Minibinder design against an Asp23/Gls24 family protein

The target was an Asp23/Gls24 family envelope stress response protein from Actinomycetes.

Target sequence: MTGNPEPAGFGELADRIAQAARDCSGVADLAAGPSGNAGTYLPGRIVRGVVLRDTEVEIHVVARYGPPLPEVAAQVQRAVAPLVPGGAVHVAIDDIVDDTVDDTVDDTATPEPSPRADPG

Starting binder, 67 residues: SPPAWFIALIRIIERKIRKGELKLVIKILRRQMGVILEAEKTMGERTRRTPRAMYYQLLRRLKAALA

This is the structural model for those sequences.
């Protein structure tokens, strides 16, 4: 029993994948996909956002707005890859949320005055 | 062809504009400016504008579209 960590079931693997994705600093949460039903369906529960297939895993996340999105995708891929050795990891970003307090967004108000406004 | 993350970003922004979340859209665009510029280069865009000019142009178009 000790030393046999073969996947005991899809549920345990899905749970570990979900937690690894949530632990990524660029990820705010897992997401349900565009149709609202992405997940691993188990007796009595669903692991949202983790879709296990034969040769790949698809992970749907909500990204934080700060990091560049390609970096978020790469972060999740690196965190999940050890859990699915030899498998492909596909990351889908379903949404972006703001979980910081930053409301200084109007520094674009630099006026572009018309070169000449004088009626001549 | 555009990268998958860029397509996702555009779809997310469009949805947020429809929901009226303009402040968040501006924050997202400001934070993503560098990768947006690089994506435009790989898509063969003919723009010769600086990244800052592109960002301001995008903001103006978003504000106008939401009147």
């Amino acid at each position: 029993m000790t030393g046999n960590p073969e996947p005991a079931g899809f549920g345990e693997l899905a749970d570990r994948i979900a937690q690894a994705a949530r632990d990524c600093s660029g990820v705010a949460d897992l997401a349900a996909g565009p149709s609202g039903n992405a997940g691993t369906y188990l007796p009595g529960r669903i692991v949202r956002g983790v879709v296990l297939r034969d040769t790949e895993v698809e992970i749907h996340v909500v990204a934080r707005y700060g990091p560049p999105l390609p970096e978020v995708a790469a972060q999740v891929q690196r965190a999940v890859a050890p859990l699915v050795p030899g498998g492909a990891v596909h990351v889908a970003i379903d949404d972006i949320v703001d979980d910081t307090v930053d409301d200084t967004v109007d520094d674009t108000a630099t006026p572009e005055p018309s070169p000449r406004a004088d009626p001549g | 062809s555009p990268p998958a993350w860029f397509i996702a970003l555009i779809r997310i922004i469009e949805r947020k504009i429809r929901k009226g979340e303009l402040k968040l859209v501006i924050k997202i665009l400001r934070r993503q400016m560098g990768v947006i510029l690089e994506a435009e280069k790989t898509m063969g865009e003919r723009t010769r504008r600086t990244p800052r000019a592109m960002y301001y142009q995008l903001l103006r178009r978003l504000k106008a579209a939401l009147a």

The site comprised the target's Tyr65–Pro68 loop, the adjoining helical Leu69 and Pro70, and an acidic loop around Ile96. The binder met it with its first two helices. Nothing was measured experimentally: all structures and binding effects are computed predictions. Every change below is in the binder.

Trial 1. Ile28Phe/Arg30Gln ranked worse than the starting design. In helix 2, Ile28 had rested against target Ile96, while Arg30 only grazed target Val105–Asp107. The variant could not be placed confidently, so crowding by the larger ring was only a possible explanation.

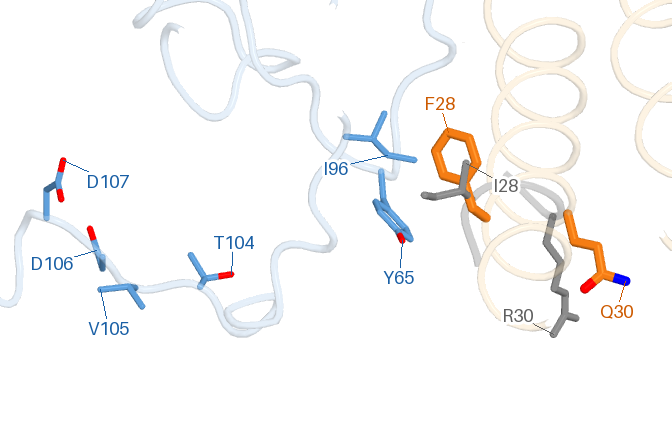
Ile28Phe/Arg30Gln near target Tyr65, Ile96 and Val105–Asp107, with old side chains gray, new ones orange and target residues blue. Only one of the repeated predictions is pictured each time, with dashes for its possible hydrogen bonds; the description keeps to bonds found in a majority of the models.

Trial 2. Leu9Asp/Ile28Arg/Arg31Tyr ranked far worse and gave no reliable pose. Leu9 and Ile28 had covered target Leu69 and Ile96, and Arg31 had lain along target Tyr65 and Gly66, hydrogen-bonding to the tyrosine. Putting charges against two hydrophobic side chains was probably costly.

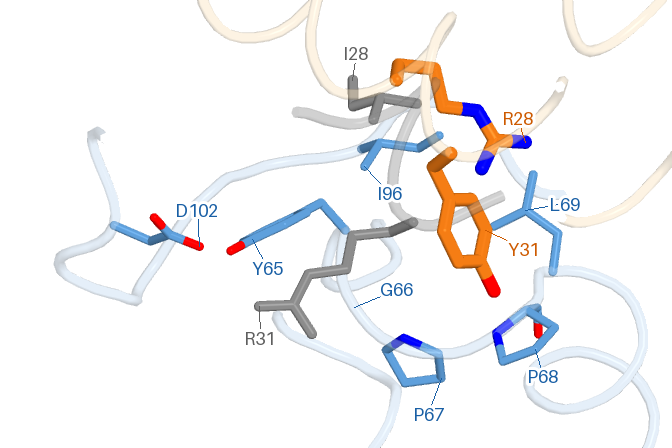
Arg31Tyr and Ile28Arg, overlaid on the earlier pose, near target Tyr65–Leu69 and Ile96.

Trial 3. Arg15Leu/Leu59Met left the ranking about level, and the starting design was kept. Leucine gave up Arg15's salt bridge to target Asp95 and its hydrogen bond to the Asp94 backbone. Position 59 made no steady contact either way. Those polar links appeared dispensable, perhaps because water competes well for such groups.

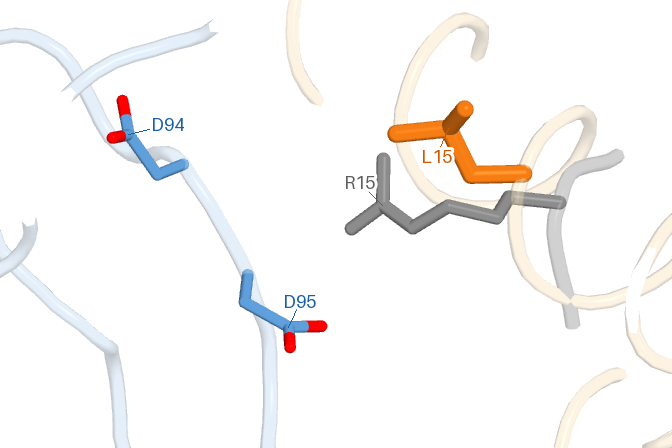
Arg15Leu beside target Asp94 and Asp95.

Trial 4. Leu24Phe/Met33Arg was expected to be a much stronger binder and became the running best. Leu24, in helix 2, had hardly reached target Ile96 and Asp98, whereas phenylalanine packed against target Tyr65, Ile96, Val97 and Asp98. The pose shifted, and binder Ala8 met target Ile93. With position 33 making no steady contact, the ring's broader coverage was the likelier cause, though it was not tested alone.

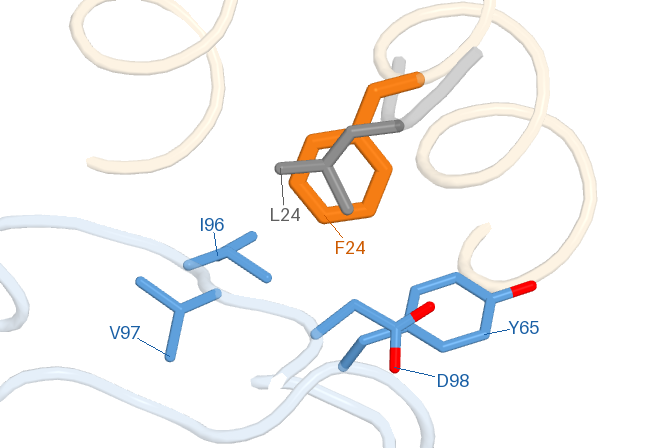
Leu24Phe with target Tyr65, Ile96, Val97 and Asp98.

Trial 5. Leu9Ser/Val35Ala ranked far below the running best. Serine scarcely touched target Leu69, and alanine kept target Pro70 but lost Pro68. Binder Arg31 gained a hydrogen bond to the target's Gly66 backbone, which apparently could not repay the lost hydrophobic packing.

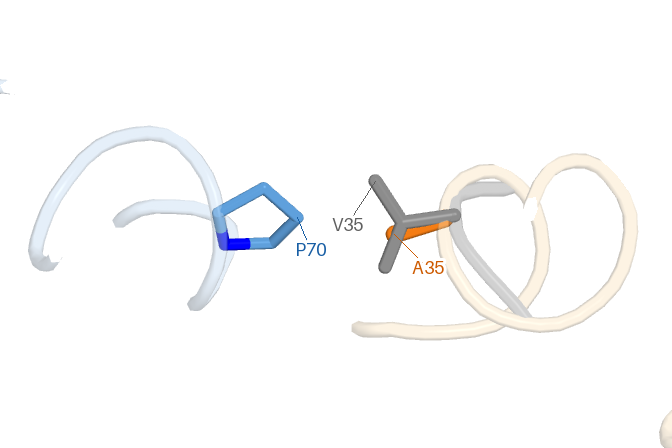
Val35Ala beside target Pro70, with the old binder overlaid on the new pose.

Trial 6. With Ile12Leu/Phe24Leu, the ranking was far worse and the pose became uncertain. Ile12, in helix 1, had spanned target Ile93–Ile96, and leucine offered the same volume with different branching. Undoing Phe24 presumably sacrificed its broad packing, so the effect of Leu12 itself remained unclear.

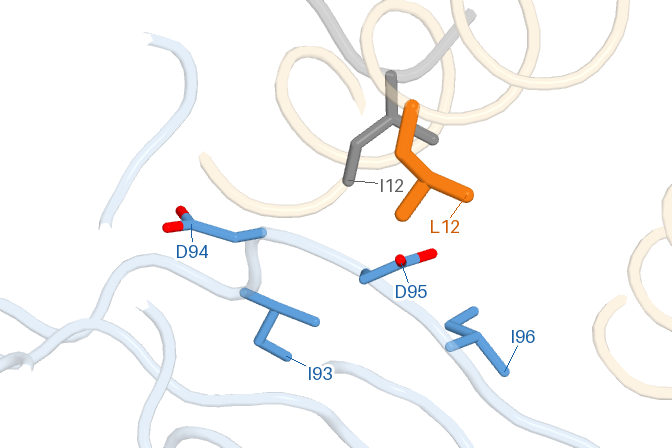
Ile12Leu against target Ile93–Ile96.

Trial 7. Lys27Ile/Arg31Thr was expected to bind much more weakly, and no dependable pose emerged. Both long side chains had lain against target Tyr65, with Lys27 also pairing with target Asp98 and Arg31 touching Gly66. The shorter, uncharged, beta-branched replacements probably lacked that reach and could form no salt bridge.

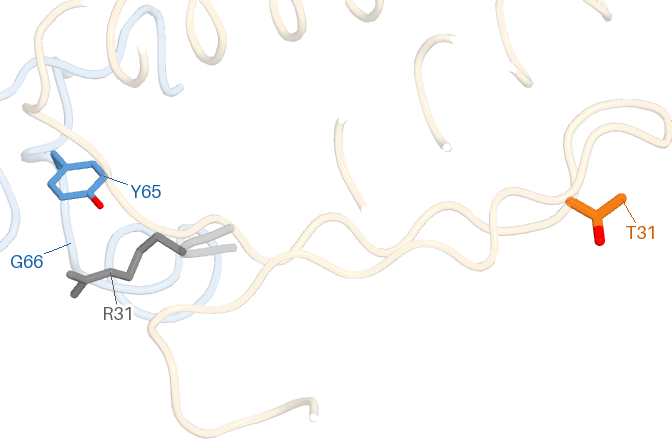
Arg31Thr near target Tyr65 and Gly66, overlaid on the earlier pose.

Trial 8. Arg31Asn/Gln32Glu also ranked far worse, with its placement unresolved. Arg31 had covered target Tyr65 and Gly66, while Gln32 had packed on target Pro68 and hydrogen-bonded to the Pro67 and Leu69 backbone. Glutamate lacks glutamine's hydrogen-bond donor, and the pair made the binder more negative, plausibly a poor match for this acidic target.

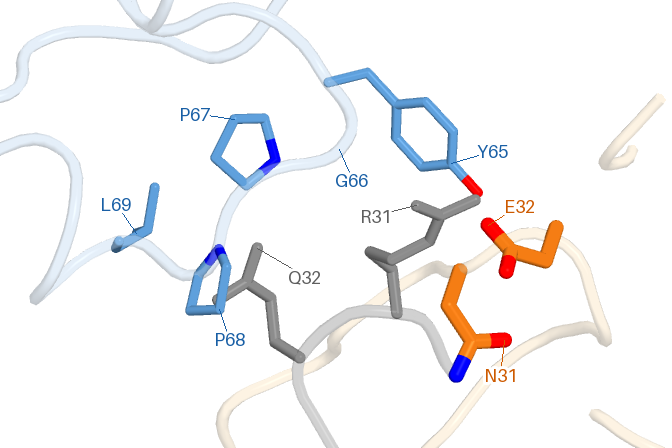
Gln32Glu and Arg31Asn near target Tyr65–Leu69, overlaid on the earlier pose.

Trial 9. Gly44Pro/Leu58Ala ranked better and was carried forward. Neither position, one in a loop and one in helix 3, touched the target steadily before or after, although binder Ile28 gained contact with target Tyr65. Proline may have stiffened the loop, but the contacts did not establish a cause.

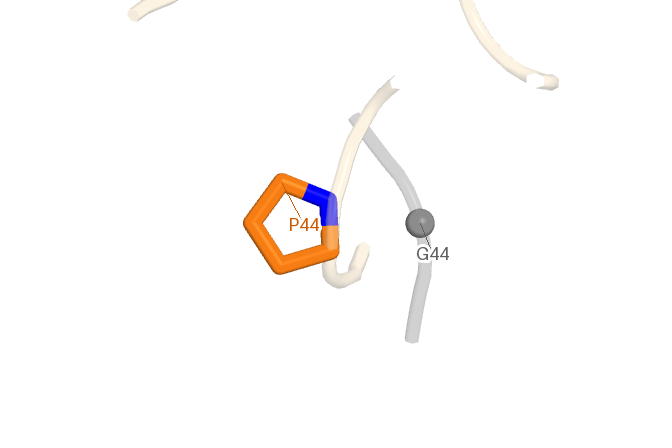
Gly44Pro, with the old binder overlaid on the new pose and no target residue close enough to draw.

Trial 10. Lys27Gln/Gln32Met was predicted to be a far weaker binder. Gln27 lost the salt bridge to target Asp98 and only brushed target Tyr65 and Val101. Met32 retained neither Gln32's backbone hydrogen bonds nor its packing. The pose moved, and binder Ala8, Ile28 and Arg31 lost target Ile93, Ile96 and Gly66, respectively, suggesting that the polar contacts had helped align the interface.

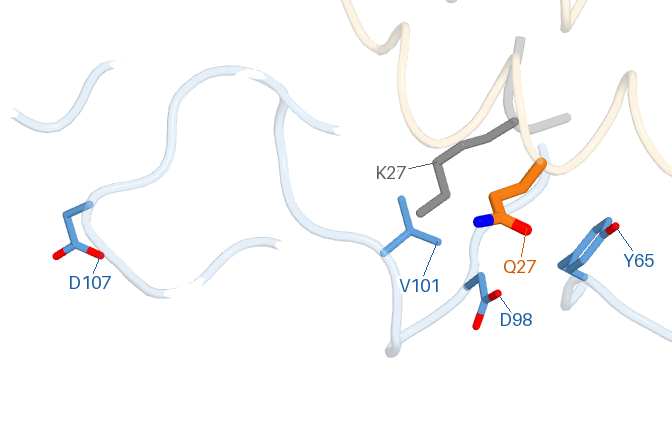
Lys27Gln near target Tyr65, Asp98, Val101 and Asp107.

Trial 11. Ile12Glu/Arg31Gly ranked far worse and yielded no trustworthy pose. Where Ile12 had packed, glutamate would have faced the like charges of target Asp94 and Asp95. Glycine removed the side chain covering target Tyr65 and Gly66 and may also have loosened helix 2.

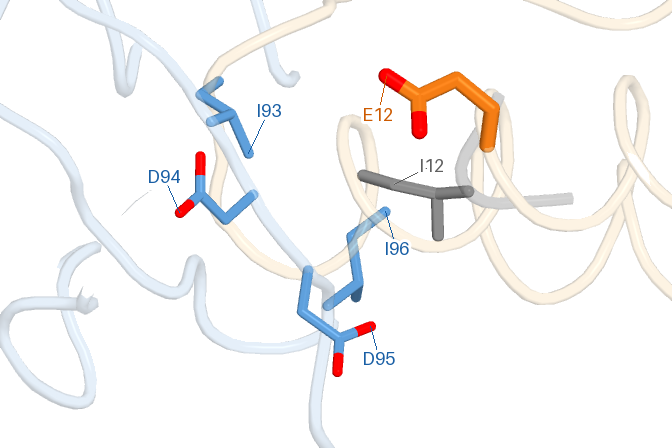
Ile12Glu near target Ile93–Ile96, overlaid on the earlier pose.

Trial 12. For Leu9Met/Lys27Ile, much weaker binding was expected, and the pose was again in doubt. Methionine kept a hydrophobic group where Leu9 had met target Leu69, but isoleucine could not reproduce Lys27's salt bridge to target Asp98. As in trial 7, losing the lysine was a plausible cause.

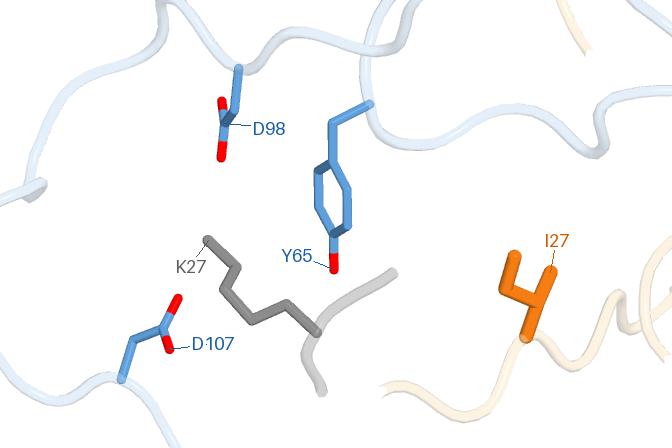
Lys27Ile near target Tyr65, Asp98 and Asp107, overlaid on the earlier pose.

Trial 13. Arg15Ala/Lys27Tyr/Arg31Gln ranked worse. In a shifted pose, Tyr27 packed against target Tyr65 and hydrogen-bonded to it through its own backbone, while Gln31 preserved contact with target Tyr65 and Gly66. The links to target Asp94, Asp95 and Asp98 from positions 15 and 27 disappeared. Since trial 3 had tolerated losing Arg15, the other two changes, or the combined loss of three positive charges, seemed more suspect.

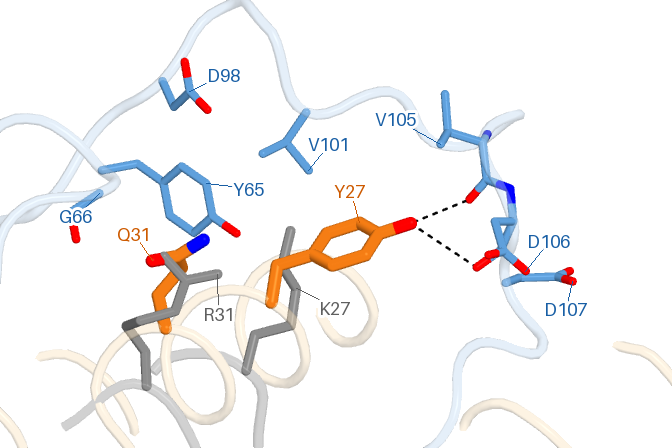
Lys27Tyr and Arg31Gln near target Tyr65, Gly66 and Asp98.

Trial 14. Arg31Gln/Gln32Tyr was expected to be a weaker binder. Gln31 stayed against target Tyr65 and hydrogen-bonded to the Gly66 backbone. Tyr32 packed on target Pro68 and Leu69, keeping the backbone bond to Leu69 but not Pro67. Binder Ala8, Ile28 and Val35 lost target Ile93, Ile96 and Pro70, respectively, perhaps because the bulky ring disturbed the fit.

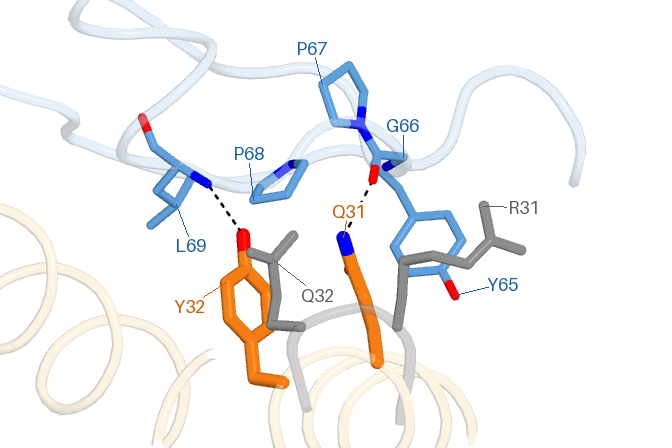
Gln32Tyr and Arg31Gln along target Tyr65–Leu69.

Trial 15. Ile13Val/Met43Lys ranked about the same as the running best and was not kept. The pose shifted, but neither position, in helix 1 or the loop, had a lasting target contact before or after, consistent with the small effect.

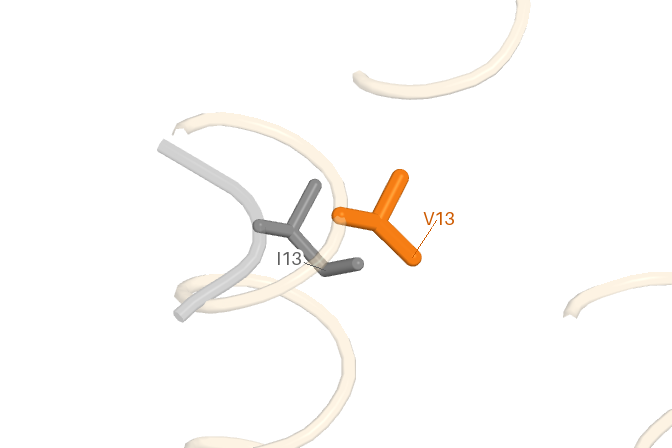
Ile13Val, with no target residue near enough to show.

Trial 16. Thr42Gly/Met43Ser/Pro51Met ranked better and became the running best. The positions lay at the end of helix 2, in the following loop and in helix 3, all without steady target contact in either design. The pose shifted, possibly through altered helix arrangement, but the contacts left the gain unexplained.

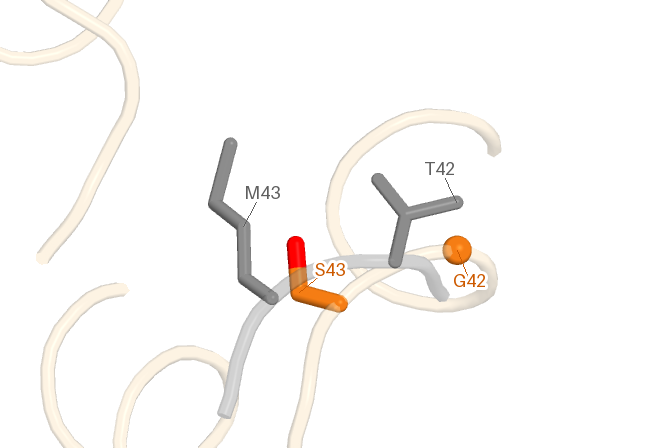
Thr42Gly and Met43Ser, with the old binder overlaid on the new pose and no target residue within drawing range.

The overall best carried Leu24Phe/Met33Arg/Thr42Gly/Met43Ser/Gly44Pro/Pro51Met/Leu58Ala. It ranked far better than the start and had a confidently predicted interface.

Final sequence: SPPAWFIALIRIIERKIRKGELKFVIKILRRQRGVILEAEKGSPERTRRTMRAMYYQALRRLKAALA

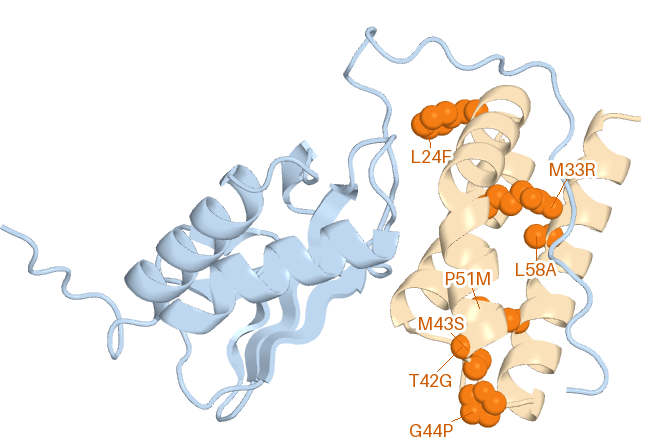
The final complex, with the target pale blue, the binder pale orange and side chains differing from the start as orange spheres.

The predictions favored hydrophobic coverage of both target segments: binder Phe24 against Tyr65 and Ile96–Asp98, Ile12 and Ile28 against Ile96, Leu9 against Leu69, and Val35 against the two prolines. They also favored polar side chains on helix 2: a positive Lys27 reaching target Asp98, a long Arg31 along target Tyr65, and Gln32 bonding to the target backbone. Binder Trp5, Ala8 and Lys16 made contacts but were never varied, while Arg15 appeared replaceable.

The predictions argued against charged or smaller residues at the hydrophobic contacts, acidic residues at binder positions 12 and 32, and replacing Lys27, Arg31 or Gln32. Changes in and around the binder's loop and third helix could help without touching the target. Because every trial combined changes, these preferences for individual positions remained inferences.